# Mutating a minibinder against a mycobacterial nuclear transport factor 2 family protein

The target is a nuclear transport factor 2 family protein from an unclassified Mycobacterium.

Target sequence: MSAEEIVRAATTGHGSGPYREAIKMGNSPESTVRNFLASFTSRNVDDLVAYFSDDAVFIDGPRGVHRGRDAIRSEFDAELSMGFESIEIDVNSLVADGGTVMMEGVENYIIGGKPFFMETIGAFDINADGLITRWRYSYDLHQIMNQIEAAGLNVPT

Starting binder: MNIILGLLIMSEETKKKLLSLLEKFEESEDKDSEESIEIRRTVGKELGISEKNVESSLSPVMVEYMIEALEILLNN

Predicted structure:
Amino acid sequence: MSAEEIVRAATTGHGSGPYREAIKMGNSPESTVRNFLASFTSRNVDDLVAYFSDDAVFIDGPRGVHRGRDAIRSEFDAELSMGFESIEIDVNSLVADGGTVMMEGVENYIIGGKPFFMETIGAFDINADGLITRWRYSYDLHQIMNQIEAAGLNVPT
Amino acid sequence: MNIILGLLIMSEETKKKLLSLLEKFEESEDKDSEESIEIRRTVGKELGISEKNVESSLSPVMVEYMIEALEILLNN
């Protein structure tokens, strides 16, 4: 019964035509996540925070949870003040199912004139307004620590 | 997206100061004492972290990783 009701609702159209047309012409959850990740190249906190809902939750691997847009802004402020010369995120694969987006990628940094990278897996929830309500971000800090150790041993100046 | 990498570009003097403060914080019996709160605020100032976000940005796990990173960088 519920499966048949779902199919019937999908075939008869849901909501008003203008609303459905706006969704078709707007960003999909997939494109929202791709655009969000691409926006890190600007290193602009306002651009990044604009992707989040007011009550969004950012779960930052082992570092903890930032609840609400103000906490998320302050975390981005801190990270982007660290002196990164560039931040670029390569998306290796991404799949979306409705408002859920999962990706695998690599964050690439230049800081102190040296390159570093961090392999990541991310999960996003996107609401009907196209805003991120939840971002879970997983990574292995030992990957970074190993690179820091190598840089410390090989920093000639 | 990684505060630990910011340590790389800090002066040796600053890295030593941060390590001393973070070790004192980690050894504290009461992480919610006024002294412990002030230690994290001082570290946060060095890192550009607002007072409002010190707890979320300098979590106990991050303090452990920062100590490890600073020990690596200072032992060269």

All structures here are modeled, and every verdict on binding is a prediction drawn from them, not a measurement.

## Round 1: asparagine 53 to serine

What does shortening this fourth-helix side chain do to the starting binder?

The mutation is predicted to be neutral, so the starting design remains the baseline. Asn53 hydrogen-bonds to the target's Ser74, whereas serine only grazes it, suggesting that the bond adds little.

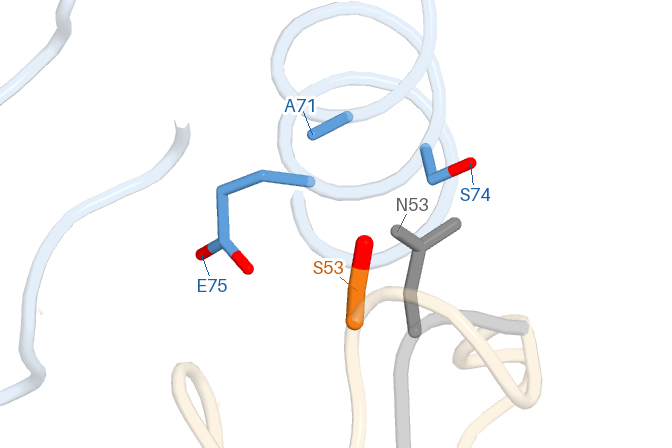
Asparagine 53 to serine near target Ala71, Ser74 and Glu75, with the old side chain gray, the new one orange and the target blue. Each close-up shows one of several predicted models, with close polar atoms joined by dashes; some don't hold up in repeat predictions, and the text doesn't count them.

## Round 2: leucine 8 to glutamate, glutamate 68 to serine

How does the binder respond when a charge moves from its fifth helix to its first?

Predicted affinity decreases, and the baseline stays. Glu8 forms a salt bridge with target Lys114 but gives up leucine's packing on Phe116, while Ser68 loses most contact with target Met145. The lost packing may outweigh the salt bridge.

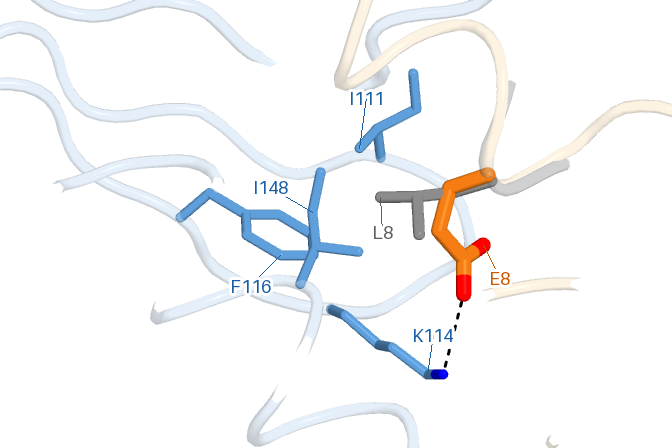
Leucine 8 to glutamate near target Lys114 and Phe116.

## Round 3: tyrosine 65 to glutamate

What happens when an acid replaces this fifth-helix ring?

The mutation is predicted to be beneficial and enters the baseline. Tyrosine lies against target Leu141 and Met145; glutamate keeps the Met145 contact and adds a salt bridge to Arg63. The binder's Met1 backbone and Asn2 also gain hydrogen bonds to that arginine, so pairing its charge may help organize the site.

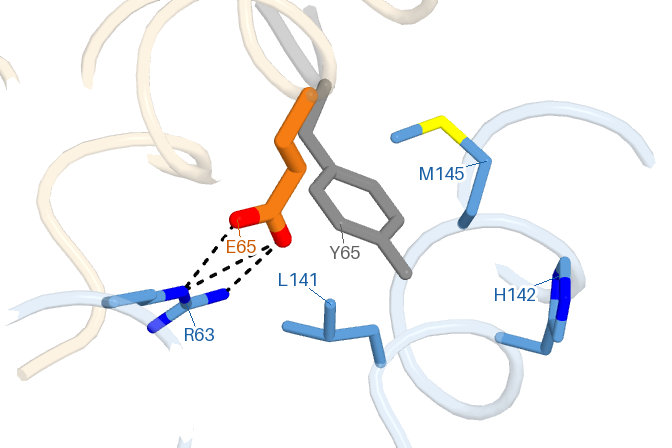
Tyrosine 65 to glutamate near target Arg63, Leu141 and Met145.

## Round 4: methionine 1 to arginine, leucine 8 to phenylalanine, asparagine 53 to arginine

How does the binder fare with two added arginines and a ring?

It is expected to be a much weaker binder, with no reliable placement on the target, and is dropped. The baseline's Met1 nestles among target Phe58, Phe76 and other residues near Arg63. A positive charge may fit poorly there, though any of the three mutations could be responsible.

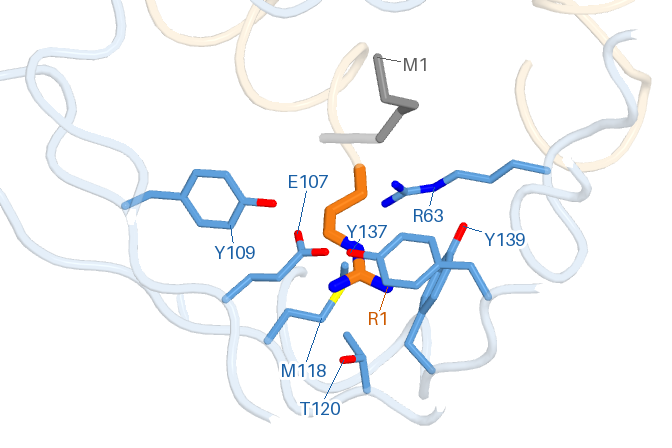
Methionine 1 to arginine, overlaid on the earlier pose, near target Arg63, Glu107 and Tyr109.

## Round 5: isoleucine 9 to proline, leucine 73 to glycine

What follows from putting proline in the first helix and glycine in the fifth?

The pair is predicted to be strongly deleterious and is discarded; the model cannot settle on a pose. Ile9 normally rests on target Gly83 and Ile111, and Leu73 on Ile148. Both replacements shed hydrophobic surface and tend to destabilize helices.

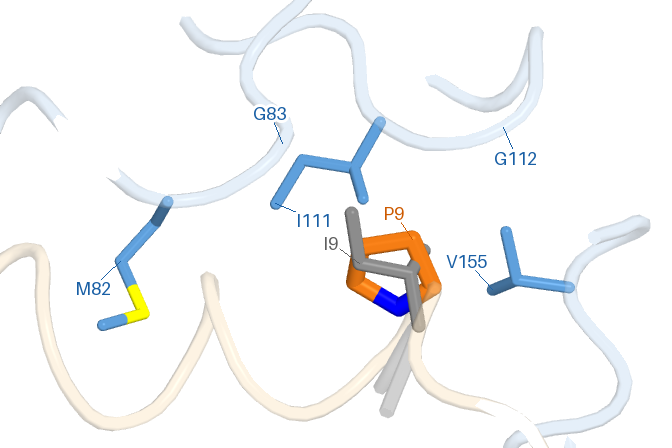
Isoleucine 9 to proline near target Gly83 and Ile111.

## Round 6: isoleucine 9 to glutamine, isoleucine 49 to serine

What is the effect of making two isoleucines polar?

Predicted affinity decreases sharply, leaving the baseline unchanged. Gln9 still meets target Ile111 but not Gly83, and loop position 49 makes only faint contact before and after. The binder's Met1 and Asn2 each lose a hydrogen bond, perhaps because the N-terminus shifts.

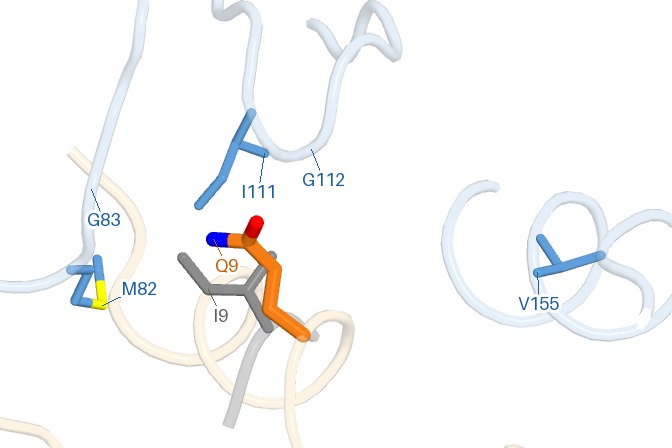
Isoleucine 9 to glutamine near target Gly83 and Ile111.

## Round 7: asparagine 2 to glutamate, leucine 8 to serine, serine 57 to leucine

How do these three polarity changes add up?

The variant is expected to be a far weaker binder and is set aside. Glu2 forms a salt bridge with target Arg63 but loses asparagine's bond to Tyr109. Ser8 scarcely reaches target Phe116, and leucine cannot replace Ser57's hydrogen bond to target Glu75. These losses probably exceed the gain.

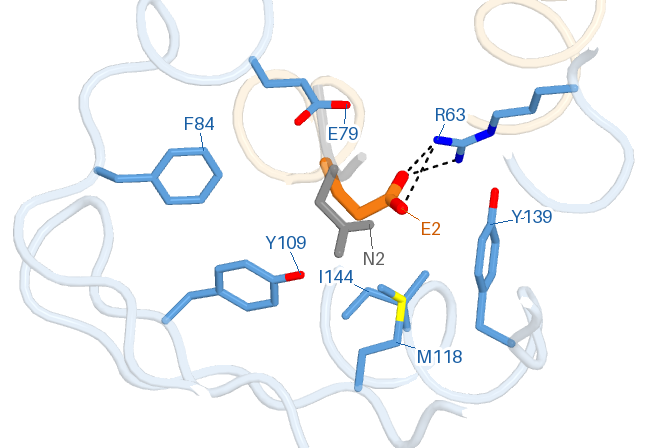
Asparagine 2 to glutamate near target Arg63, Tyr109 and Met118.

## Round 8: leucine 8 to phenylalanine, serine 50 to asparagine

What comes of enlarging both side chains?

Predicted affinity decreases steeply, so neither is kept. Phe8 reaches beyond target Phe116 to Lys114, Ala151 and Val155. However, Asn50 loses serine's hydrogen bonds to target Ser74, and the binder's Asn2 and Ile3 lose contacts too. Broader packing at one position evidently need not improve the whole.

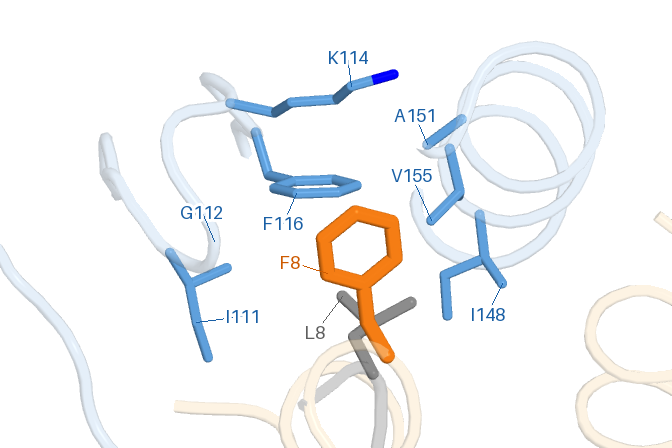
Leucine 8 to phenylalanine near target Lys114, Phe116, Ala151 and Val155.

## Round 9: isoleucine 4 to glutamine, leucine 5 to glutamine

How do two adjacent glutamines affect the first helix?

They are predicted to be highly deleterious, yield no dependable pose and are rejected. Ile4 only brushes the target, but Leu5 sits among its Phe84, Tyr109, Phe116, Ile144 and Ile148. Placing an amide in that hydrophobic pocket is the likelier cause.

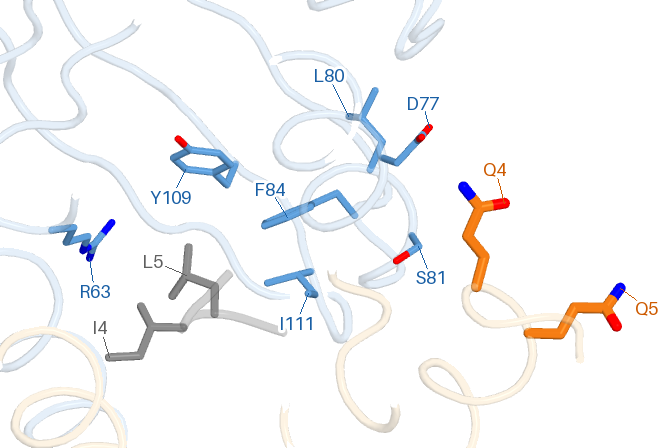
Leucine 5 and isoleucine 4 to glutamine, overlaid on the earlier pose, near target Arg63, Phe84 and Tyr109.

## Round 10: asparagine 2 to threonine

What does threonine do in the N-terminal loop?

Predicted affinity decreases, and the baseline holds. Threonine keeps asparagine's hydrogen bond to target Arg63 but loses the bond to Tyr109 and the packing on Met118, plausibly because it has less reach.

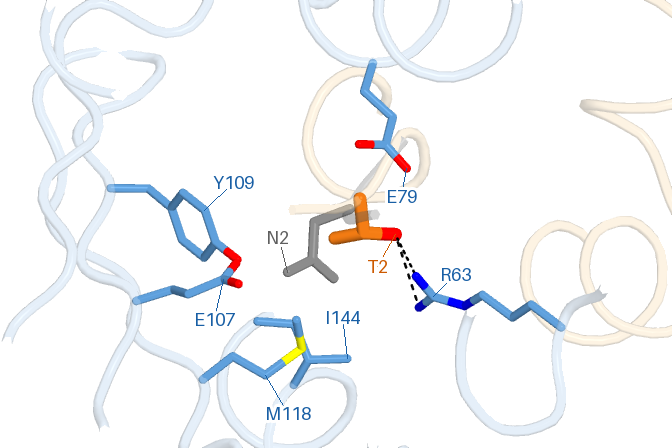
Asparagine 2 to threonine near target Arg63, Tyr109 and Met118.

## Round 11: methionine 1 to arginine, valine 61 to isoleucine

What results from this pair of larger residues?

The design is expected to be a much weaker binder, lacks a trustworthy pose and is abandoned. Val61, in the fifth helix, contacts target Pro62 and Arg63, and isoleucine is a modest change. Suspicion falls on Arg1, shared with round 4, although it is never tested alone.

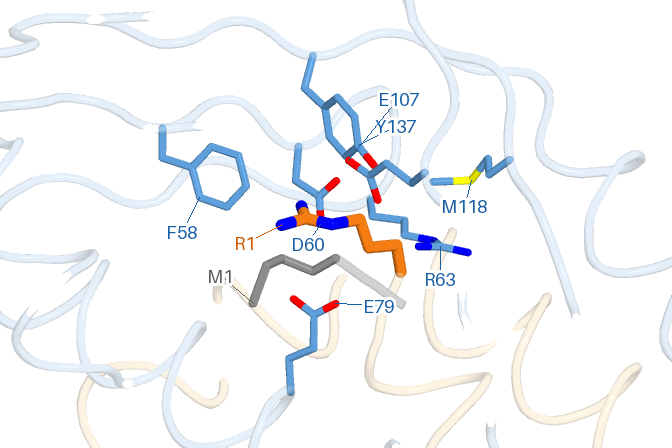
Methionine 1 to arginine, overlaid on the earlier pose, near target Phe58, Asp60 and Arg63.

## Round 12: asparagine 76 to glutamine

What does lengthening the binder's last side chain do?

The mutation is predicted to be neutral and is not adopted. Both amides rest on target Gly152, so the extra methylene apparently changes little.

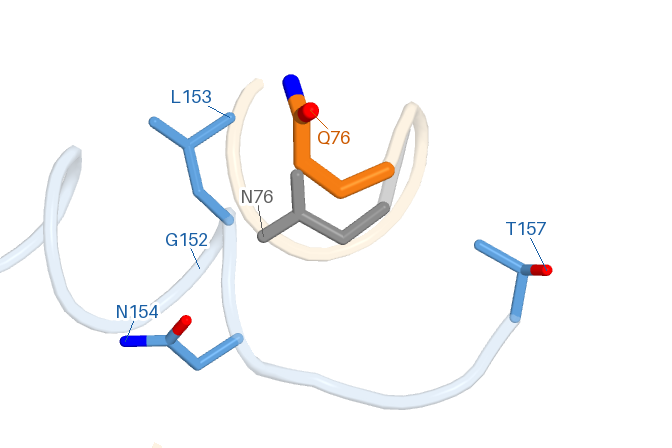
Asparagine 76 to glutamine near target Gly152 and Leu153.

## Round 13: serine 56 to histidine

How does a ring perform at this fourth-helix position?

Predicted affinity decreases greatly, and the baseline stands. Serine hydrogen-bonds to target His66, whereas histidine merely skims Ser74. The binder's Ser50 also loses a hydrogen bond and Lys52 its salt bridge to target Asp70. Some packing appears elsewhere, but the ring seems to displace this polar stretch.

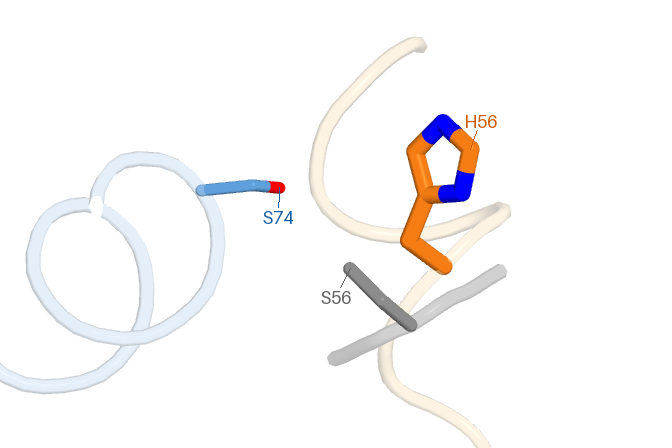
Serine 56 to histidine near target Ser74, with the old binder overlaid on the new pose.

## Round 14: asparagine 2 to threonine, isoleucine 3 to methionine, asparagine 53 to serine

What happens when two earlier mutations join a new one?

The trio is predicted to be beneficial and becomes the baseline. Thr2 keeps the bond to target Arg63 and trades Tyr109 and Met118 for Ile144. Met3 retains isoleucine's packing on target Ala78 and Met82. Ser53 now hydrogen-bonds to target Asp77 and the Ser74 backbone. Separately, Thr2 was predicted to be deleterious and Ser53 neutral, so the gain may come from Met3 or from the combination.

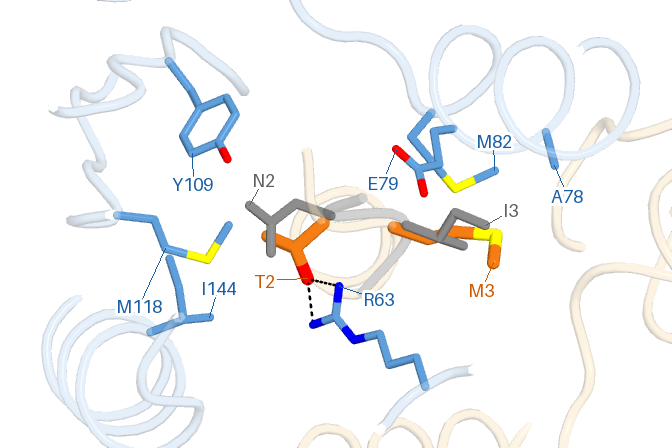
Asparagine 2 to threonine and isoleucine 3 to methionine near target Arg63, Ala78, Met82 and Ile144.

## Round 15: methionine 3 to tyrosine, serine 57 to threonine

How does added bulk play out in the first and fourth helices?

The pair is predicted to be severely deleterious and is not retained. Tyr3 keeps target Met82 but swaps Ala78 for Glu79. Thr57 has a hydroxyl yet loses serine's bond to target Glu75, perhaps because its methyl group constrains the geometry.

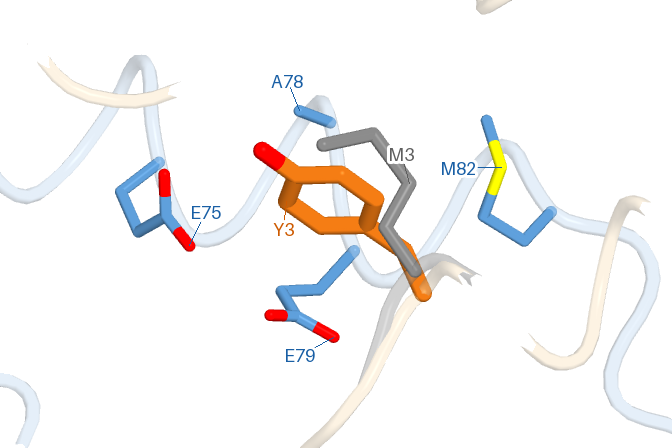
Methionine 3 to tyrosine near target Ala78, Glu79 and Met82.

## Round 16: leucine 47 to valine, serine 59 to proline, asparagine 76 to lysine

What do these three scattered mutations do together?

Predicted affinity decreases drastically, no pose is convincing, and the baseline remains. Leu47 hardly meets the target, and Asn76 lies on its Gly152 and Leu153. Ser59 hydrogen-bonds to the backbone of target Arg63, so proline, which donates no hydrogen bond and stiffens the loop, is a plausible cause.

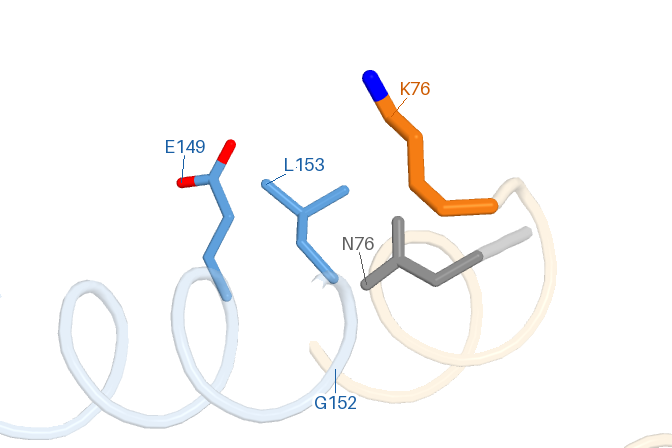
Asparagine 76 to lysine near target Glu149, Gly152 and Leu153.

## Round 17: arginine 40 to leucine, glutamate 68 to glutamine

What is the result of removing two opposite charges?

The variant is expected to be a stronger binder and becomes the baseline. Position 40, in the third helix, makes no lasting target contact either way, and Gln68 lies on target Met145 as glutamate did. The binder's Ile4 gains packing on Met145 while Thr2 loses Ile144. These contacts do not clearly explain the gain.

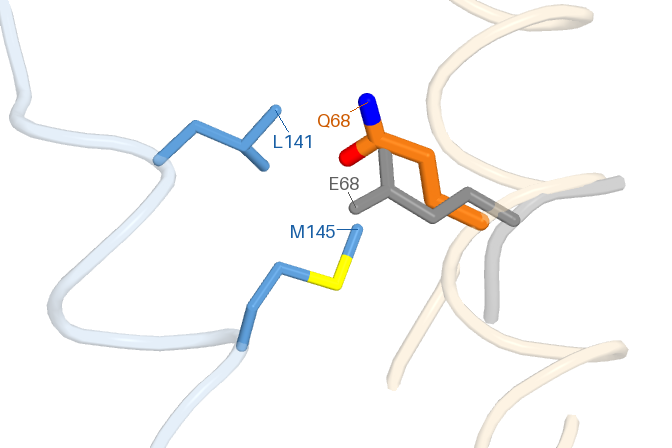
Glutamate 68 to glutamine near target Leu141 and Met145.

## What the target wants from a binder

The best design combines the mutations of rounds 3, 14 and 17. It has a confidently modeled interface and is expected to be a much stronger binder than the starting design.

Final binder: MTMILGLLIMSEETKKKLLSLLEKFEESEDKDSEESIEILRTVGKELGISEKSVESSLSPVMVEEMIQALEILLNN

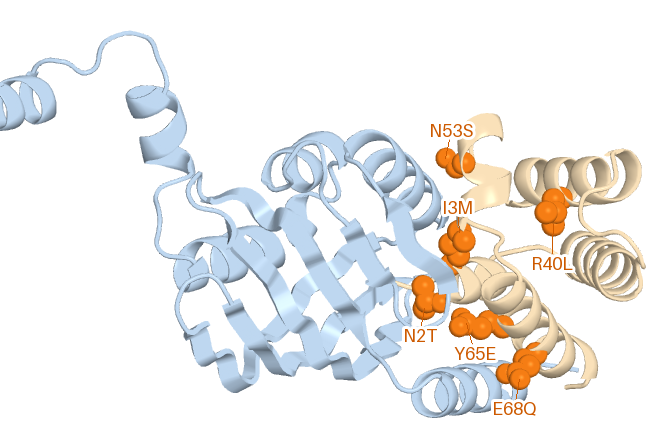
The final complex, with the target pale blue, the binder pale orange and the mutated side chains as orange spheres.

The predictions favor a hydrophobic N-terminal anchor. The binder's Met1 packs against target Phe40, Leu80, Ile87 and Tyr109, and Met3 against Ala78 and Met82. Leu5 fills the pocket around target Phe84 and Ile144, while Leu8 and Ile9 cover Phe116 and Ile111. In the fifth helix, Gln68, Ala69, Ile72 and Leu73 shield target Met145 and Ile148.

They also favor polar partners for target Arg63, above all the binder's Glu65, supported by Thr2 and Ser59. Small hydroxyl side chains suit binder positions 53, 56 and 57, near target Ser74, His66 and Glu75.

The predictions argue against arginine at position 1, polar residues at 5, 8 and 9, extra bulk at 56 and 57, and proline at 9 or 59. Apart from position 56, these warnings rest on combined mutations, so the blame for each is inferred.